Interviewer: What is the target?

Designer: SdhE, an FAD assembly factor from Hyphomicrobium, or possibly one domain of it. All structures and binding changes discussed here are computational predictions, not observations.

Interviewer: The target sequence is MSDELEVRRRRALWRAGHRGTKELDILVGRFADARLAGMSLDDLEGFERFLKATEPEIQHWLLGPEGGAAGTEFADVVDEIRRFHGLA

The starting design, a 94-residue minibinder, is ISRKWARVQQRVHELLFENLEKDAKNPKGHPKLLARAKRAYRKAKKNFKKAEKIYKKGKKAKSAKKANRYFRKAAKYWRKFLKHFRRFNYLDSQ

The predicted pose of the binder on its target:
Amino acid sequence: MSDELEVRRRRALWRAGHRGTKELDILVGRFADARLAGMSLDDLEGFERFLKATEPEIQHWLLGPEGGAAGTEFADVVDEIRRFHGLA
Amino acid sequence: ISRKWARVQQRVHELLFENLEKDAKNPKGHPKLLARAKRAYRKAKKNFKKAEKIYKKGKKAKSAKKANRYFRKAAKYWRKFLKHFRRFNYLDSQ
Repeated sequence: MSDELEVRRRRALWRAGHRGTKELDILVGRFADARLAGMSLDDLEGFERFLKATEPEIQHWLLGPEGGAAGTEFADVVDEIRRFHGLA
Repeated sequence: ISRKWARVQQRVHELLFENLEKDAKNPKGHPKLLARAKRAYRKAKKNFKKAEKIYKKGKKAKSAKKANRYFRKAAKYWRKFLKHFRRFNYLDSQ
């Protein structure tokens, strides 16, 4: 149980920090560094789904002119990431 | 385009610039690429500083219309910063 959860957290941490562009590595990876260990299982599952979004989508939500992921299942996690960096 | 949007944009680019400054101090890329990486760093810094200056003018503008003109101009330089920021990181990863 704890070993499986730790494997999932370590995988999510690695994926968050290896997005393919430095700007997303910073924005997503630093958030994960700070918050992943404190996520409940439900929060972790939501974050894992967020990490499967495409790089253009994540870039749009975090760096785009509208900011945020309103209307998607990722609205709350994107708001958390933006708030963590002082963007919200 | 709004004052809130512009504040967010400036803050994002500040975070990226802080990271760029750290990485430029200790480059990790192939030594043969160092001169190109340093040039990309200088261009990124120049455009960030220009965007920052223009953003500050937009913050101080008395009308929303005038502020938005400044923020659109700053956005051009934020985009140029990001271009050279990405070029530096590509070179530094080689």

Where is the site?

Designer: The binder's first and third helices meet a helical patch around the target's Lys22, Glu23, Ile26 and Leu63, bordered by the Pro65 loop and the tail around Leu87.

Interviewer: The first variant has serine in place of binder Asn19, which rests on target Ile26 from helix 1, and lysine in place of Leu82, which has no steady contact from helix 3. What happens to binding?

Designer: It likely goes up sharply, making this the reference. Ser19 only grazes the target, while Lys82 forms a salt bridge with target Glu23. Binder Arg7 and Arg11 gain hydrogen bonds to the tail's backbone, though binder Asp23 loses its bridge to target Lys22. Neither swap can be credited alone.

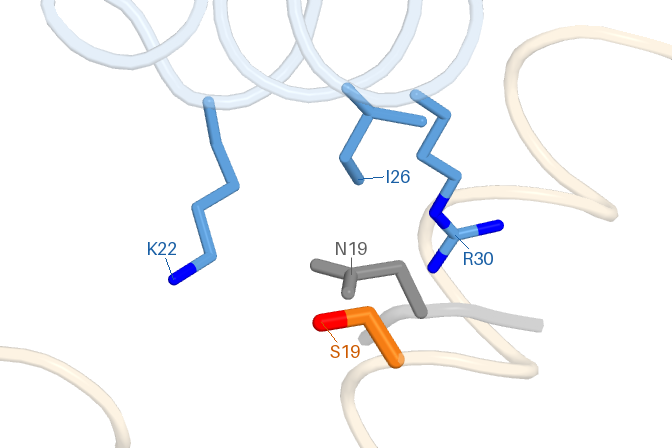
Serine in place of Asn19 near target Lys22, Ile26 and Arg30, with the old side chain gray, the new one orange and target residues blue. In every panel, a dashed line is a polar contact in that particular model; the text follows the consensus of the predictions, so the two can differ.

Interviewer: Binder Glu18, in helix 1, just brushes target Arg30. Weaker or stronger with glutamine in its place?

Designer: Neither, by prediction, so Glu18 stays. Glutamine makes no steady contact, and such a marginal charge pairing probably contributes little.

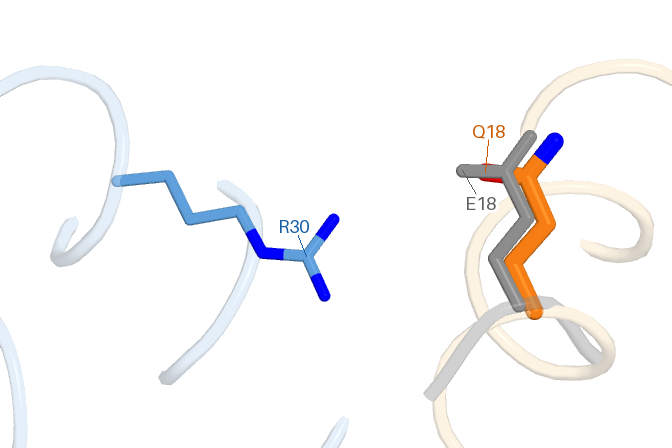
Glutamine in place of Glu18, with target Arg30.

Interviewer: Binder Val12, also in helix 1, touches target Leu63 and Leu87. Is tyrosine in its place a gain-of-affinity swap?

Designer: Yes, predicted affinity improves greatly, and this becomes the reference. Tyr12 keeps Leu63 and trades Leu87 for target Glu23 and Leu27. Its ring probably fills space that valine cannot reach. Binder Asp23 regains its salt bridge, while Lys82 loses its own.

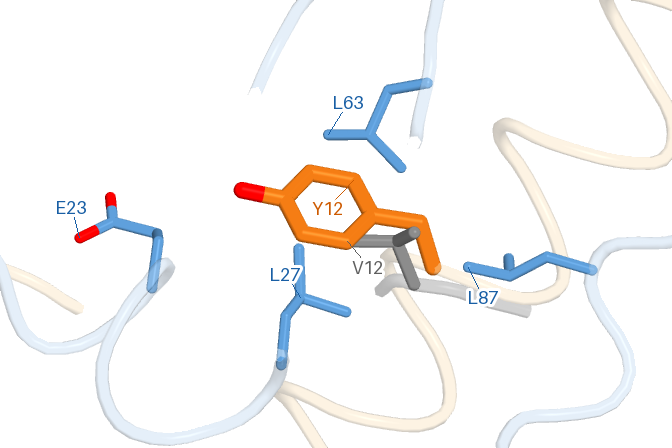
Tyrosine in place of Val12, with target Glu23, Leu27, Leu63 and Leu87.

Interviewer: Take lysine in place of binder Val8, which lies against target Leu63 and Leu87, and leucine in place of Asp23, the partner of target Lys22. Does binding go down?

Designer: Yes, it is predicted to, so the reference stands. Lys8 pairs with target Glu66 but sits near the like charge of target Arg82, and Leu23 gives up the salt bridge. Binder Trp5 also leaves target Pro65. Repulsion or the lost pairing could be responsible.

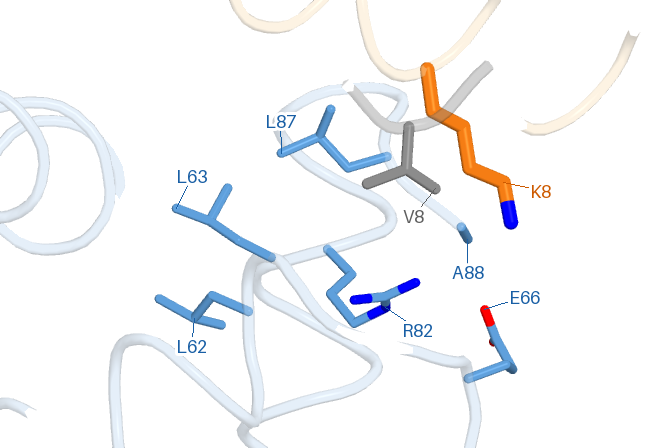
Lysine in place of Val8, with target Leu63, Glu66, Arg82 and Leu87.

Interviewer: Binder Ser19 now touches target Ile26 and hydrogen-bonds to Arg30. Does alanine in its place strengthen or weaken the complex?

Designer: Neither, as modelled, and serine stays. Alanine keeps the Ile26 contact without the hydrogen bond, suggesting that bond is dispensable.

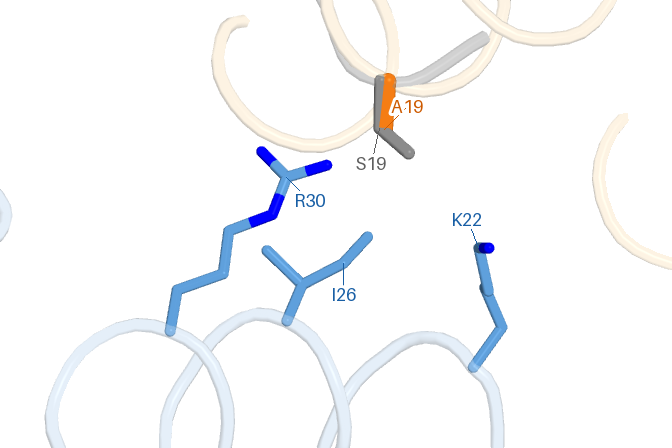
Alanine in place of Ser19, with target Lys22, Ile26 and Arg30.

Interviewer: What happens with isoleucine in place of binder Tyr12, whose ring meets target Glu23, Leu27 and Leu63?

Designer: Binding likely falls steeply, so tyrosine remains. Like valine, isoleucine reaches only Leu63 and Leu87, and binder Arg7 loses two bonds to the tail. Being hydrophobic is apparently not enough here.

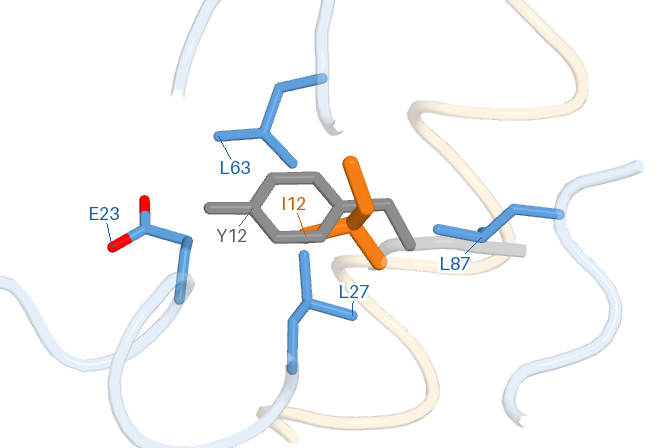
Isoleucine in place of Tyr12, with target Glu23, Leu27, Leu63 and Leu87.

Interviewer: Weaker or stronger with tryptophan in place of that same Tyr12, plus methionine in place of Arg86, which bridges from helix 3 to target Glu23?

Designer: Weaker, by prediction, and neither is kept. Trp12 touches the same three residues as tyrosine, but Met86 makes no steady contact, and binder Phe85 slips off Glu23. The missing bridge is a plausible cause, though the bulkier ring may contribute.

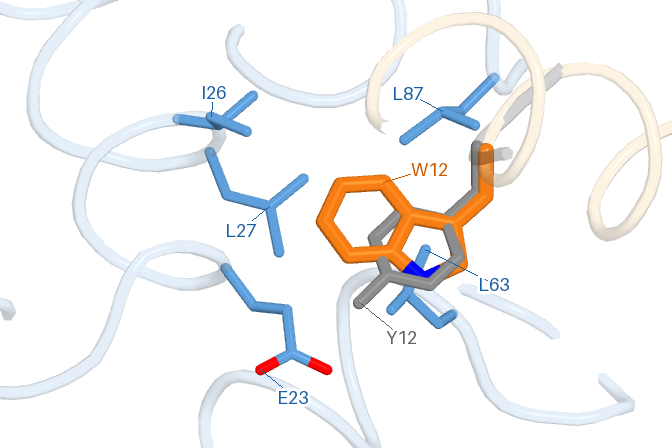
Tryptophan in place of Tyr12, with target Glu23, Ile26, Leu27 and Leu63.

Interviewer: Is phenylalanine in place of Tyr12, at that spot among target Glu23, Leu27 and Leu63, a gain-of-affinity swap?

Designer: No, predicted affinity is about unchanged, and the reference holds. Phenylalanine keeps all three contacts, so the ring seems to matter more than the hydroxyl.

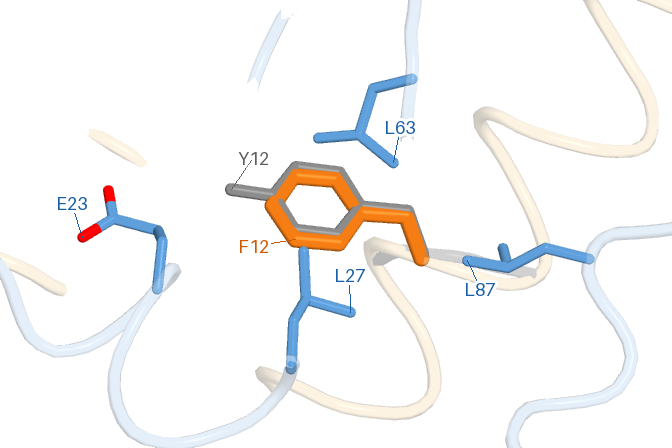
Phenylalanine in place of Tyr12, with target Glu23, Leu27, Leu63 and Leu87.

Interviewer: Binder Arg7, in helix 1, hydrogen-bonds to the backbone of target Gly86, Leu87 and Ala88. With leucine in its place, and lysine in place of Arg86, the partner of target Glu23, does binding go down?

Designer: Yes, computed binding drops, and both arginines stay. Lys86 preserves the salt bridge, whereas leucine's side chain cannot hydrogen-bond and loses touch with the tail. That makes position 7 the likelier cause, though it isn't isolated.

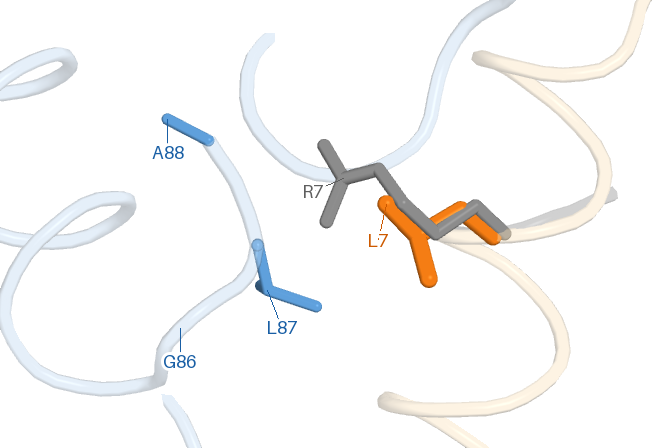
Leucine in place of Arg7, with target Gly86, Leu87 and Ala88.

Interviewer: Next is methionine in place of binder Gln9, which grazes target Leu63 from helix 1. With it come asparagine in place of Leu33 and glutamate in place of Lys50, in helix 2, and methionine in place of Ala75, in helix 3, all without steady target contact. Do they strengthen or weaken the complex?

Designer: They are predicted to strengthen it, and all four enter the reference. Met9 settles against Leu63 as binder Val8 leaves it, and the other three still make no steady contact. A flexible nonpolar chain should suit that leucine, but the distant swaps may matter too.

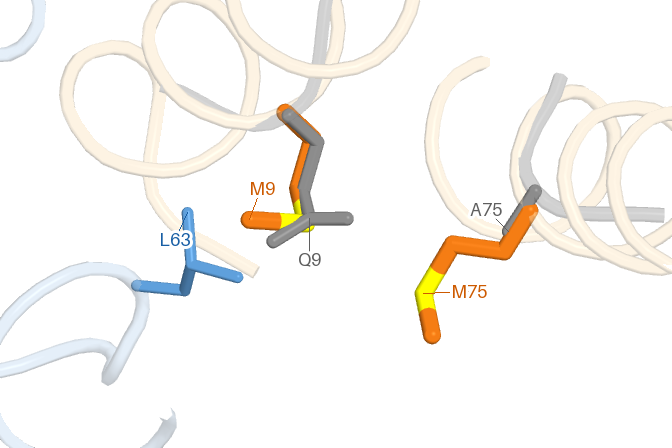
Methionine in place of Gln9 and of Ala75, with target Leu63.

Interviewer: What happens with leucine in place of both binder Arg7, now bonded to target Gly86 and Ala88, and Val8, which touches target Leu87?

Designer: Binding likely goes down, so the reference is unchanged. Leu8 adds a contact with target Leu63, but Leu7 holds nothing, and binder Arg11 also releases the tail. The extra packing probably cannot replace those hydrogen bonds.

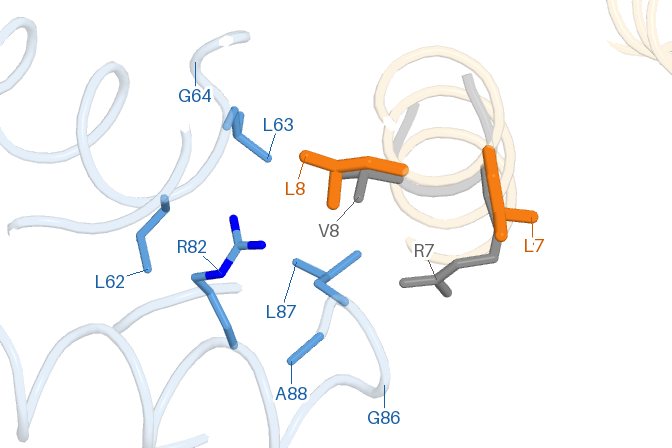
Leucine in place of Val8 and of Arg7, with target Leu63, Gly86, Leu87 and Ala88.

Interviewer: Binder Arg11 bonds to the backbone of target His85 and leans on Leu87, while Tyr12 meets target Glu23, Leu27 and Leu63. Weaker or stronger with tryptophan in place of each?

Designer: Much weaker, as modelled, and both are dropped. Trp12 keeps tyrosine's contacts, and Trp11 keeps the hydrogen bond but loses Leu87. Binder Arg7 and Met9 lose their contacts too, so two large neighboring rings may disturb the fit.

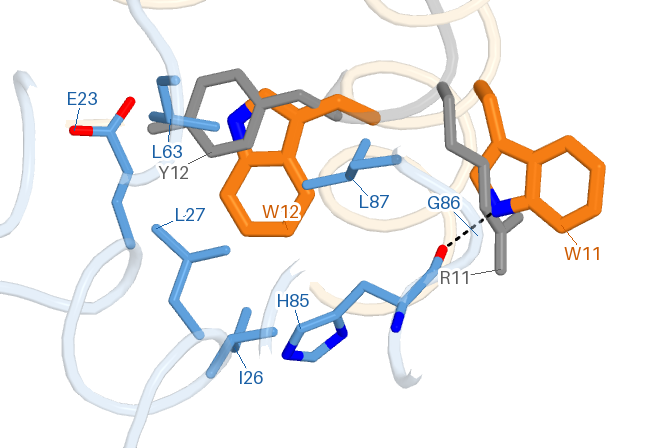
Tryptophan in place of Tyr12 and of Arg11, with target Glu23, Leu27, Leu63, His85 and Leu87.

Interviewer: Consider histidine in place of Tyr12, with those same contacts; lysine in place of Ser19, by target Ile26 and Arg30; asparagine in place of Asp23, paired with target Lys22; and isoleucine in place of Phe85, against target Lys22 and Glu23. Is that a gain in affinity?

Designer: No, predicted affinity drops heavily, and none is kept. The binder finds no reliable placement, so there are no contacts to explain it. Adding positive charge and removing negative charge near Lys22 and Arg30 is one suspect.

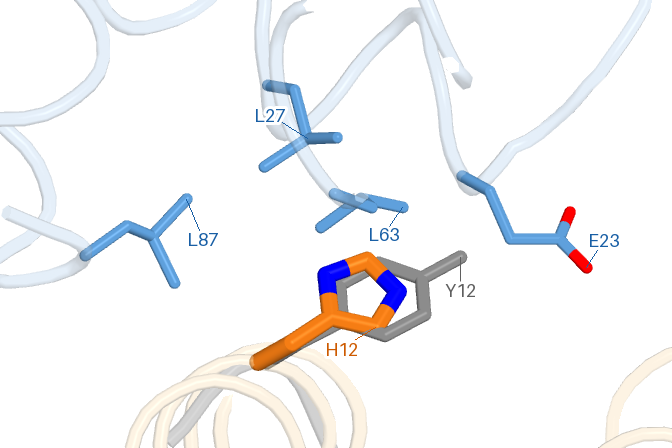
Histidine in place of Tyr12, laid onto the earlier design's pose, with target Glu23, Leu27, Leu63 and Leu87.

Interviewer: With only leucine in place of binder Arg11, which holds target His85 and Leu87, does binding go down?

Designer: Yes, it is expected to, so arginine stays. Leucine merely skims target Gly86 and Leu87, and binder Arg7 loses its backbone bonds as well. The two arginines seem to secure the tail together.

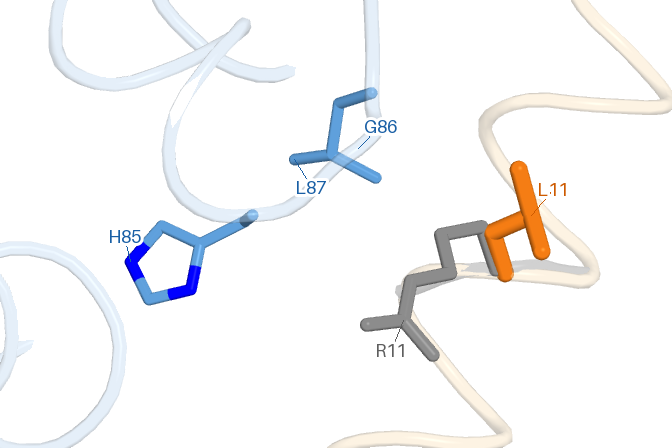
Leucine in place of Arg11, with target His85, Gly86 and Leu87.

Interviewer: Does tryptophan in place of binder Val8, on target Leu87, with histidine in place of Leu16, on target Glu23, strengthen or weaken the complex?

Designer: It weakens it greatly in the prediction, and the reference stands. Trp8 touches target Leu63, Gly64, Pro65 and Leu87 and makes backbone hydrogen bonds, while His16 adds target Ile26. But binder Trp5 loses Leu63 and Gly64, and Met9 loses Leu63. Trp8 may be displacing useful neighbors, though His16 could share the blame.

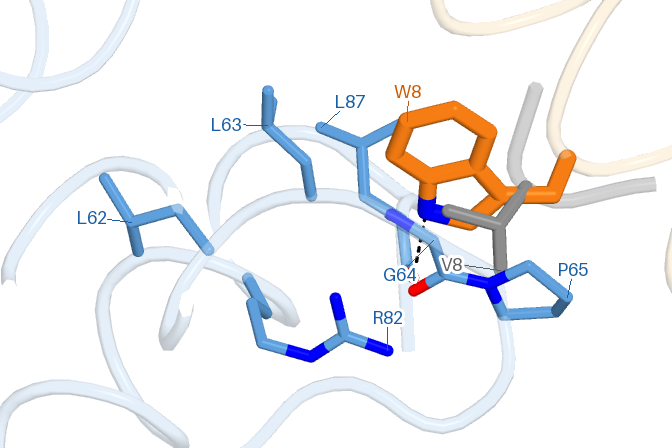
Tryptophan in place of Val8, with target Leu63, Gly64, Pro65 and Leu87.

Interviewer: Now valine in place of Ile1, a loop residue without steady contact; glutamine in place of Met9, on target Leu63; valine in place of Tyr12, on target Glu23, Leu27 and Leu63; and histidine in place of Ser19, by target Ile26 and Arg30. What happens?

Designer: Binding likely falls a long way, so none carries forward. Val1 stays clear, Gln9 bonds to Leu63's backbone, His19 touches target Lys22 and Ile26, and Val12 retreats to Leu63 and Leu87. Given the single swaps at position 12, losing the ring is probably a major cause.

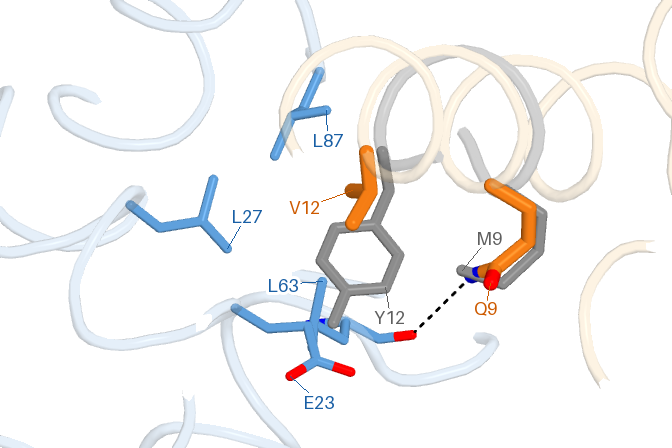
Valine in place of Tyr12 and glutamine in place of Met9, with target Glu23, Leu27, Leu63 and Leu87.

Interviewer: Weaker or stronger with leucine in place of Arg11, on target His85 and Leu87; glutamine in place of Arg86, paired with target Glu23; and alanine in place of Asp23 and threonine in place of Asn89, both contacting target Lys22?

Designer: Far weaker, by prediction, and all are discarded. No trustworthy pose emerges. Leu11 is already unfavorable alone, and removing the charges behind both salt bridges plausibly compounds that.

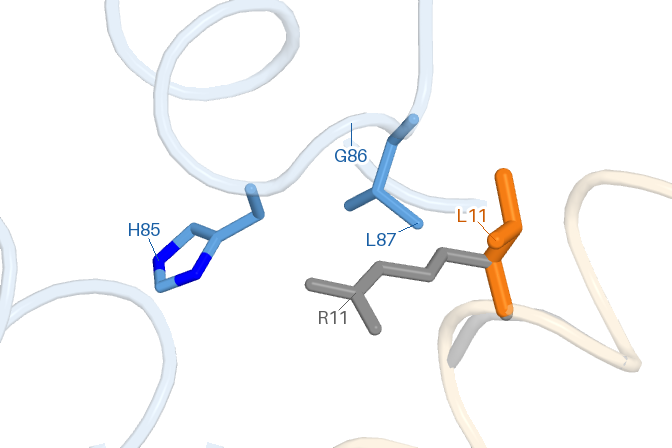
Leucine in place of Arg11, laid onto the earlier design's pose, with target His85, Gly86 and Leu87.

Interviewer: Take leucine in place of Trp5, along target Leu63 to Pro65; histidine in place of Arg7, bonded to target Gly86 and Ala88; phenylalanine in place of Leu15, on target His85; and tyrosine in place of Phe85, on target Lys22 and Glu23. Does affinity gain?

Designer: No, predicted affinity falls greatly, leaving the reference in place. The binder's position is too uncertain to read contacts, so no single swap can be blamed.

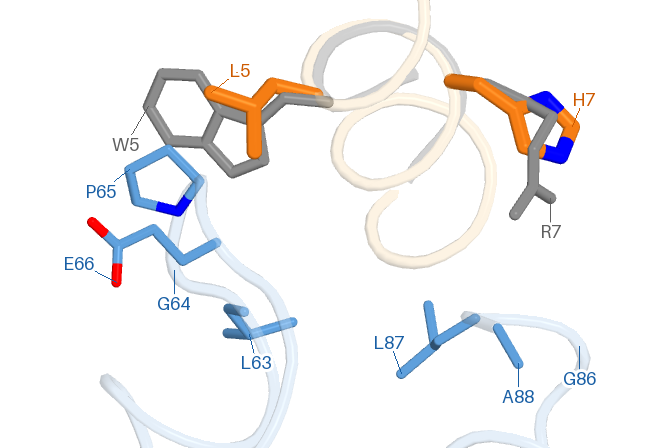
Leucine in place of Trp5 and histidine in place of Arg7, laid onto the earlier design's pose, with target Leu63, Pro65, Gly86 and Ala88.

Interviewer: Which design is best overall?

Designer: The one carrying Met9, Tyr12, Ser19, Asn33, Glu50, Met75 and Lys82. It is predicted to bind far better than the start, with a confidently modelled interface.

Its sequence is ISRKWARVMQRYHELLFESLEKDAKNPKGHPKNLARAKRAYRKAKKNFKEAEKIYKKGKKAKSAKKANRYFRKAMKYWRKFKKHFRRFNYLDSQ

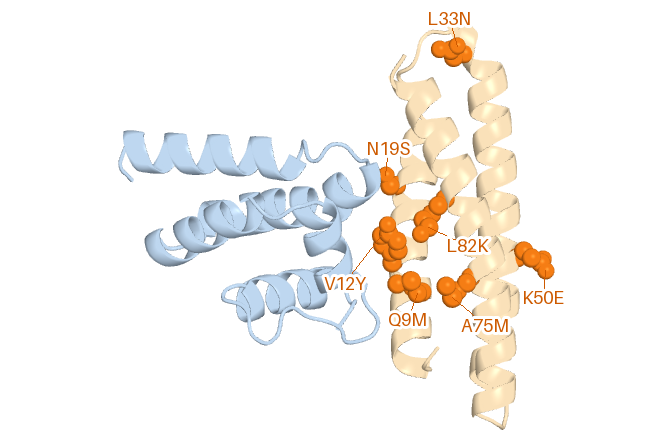
The final complex, target pale blue and binder pale orange, with side chains that differ from the start as orange spheres.

Interviewer: What does this target want from a binder?

Designer: Most clearly, the predictions favor tyrosine or phenylalanine at binder position 12, against target Glu23, Leu27 and Leu63. They also favor arginine at 11, and probably at 7, to hydrogen-bond the tail's backbone. Serine and alanine both suit position 19.

With less certainty, since these change only alongside other swaps, they favor Trp5, Val8 and Met9 around the target's Leu63, Pro65 and Leu87, and binder Asp23 and Arg86 opposite target Lys22 and Glu23. Binder Leu15, Leu16, Phe85 and Asn89 complete the packing.

The predictions argue against valine or isoleucine at 12 and leucine at 11. More tentatively, they argue against stripping out the salt bridges, putting lysine at 8, or crowding tryptophan into 8 or 11, even where it makes more contacts.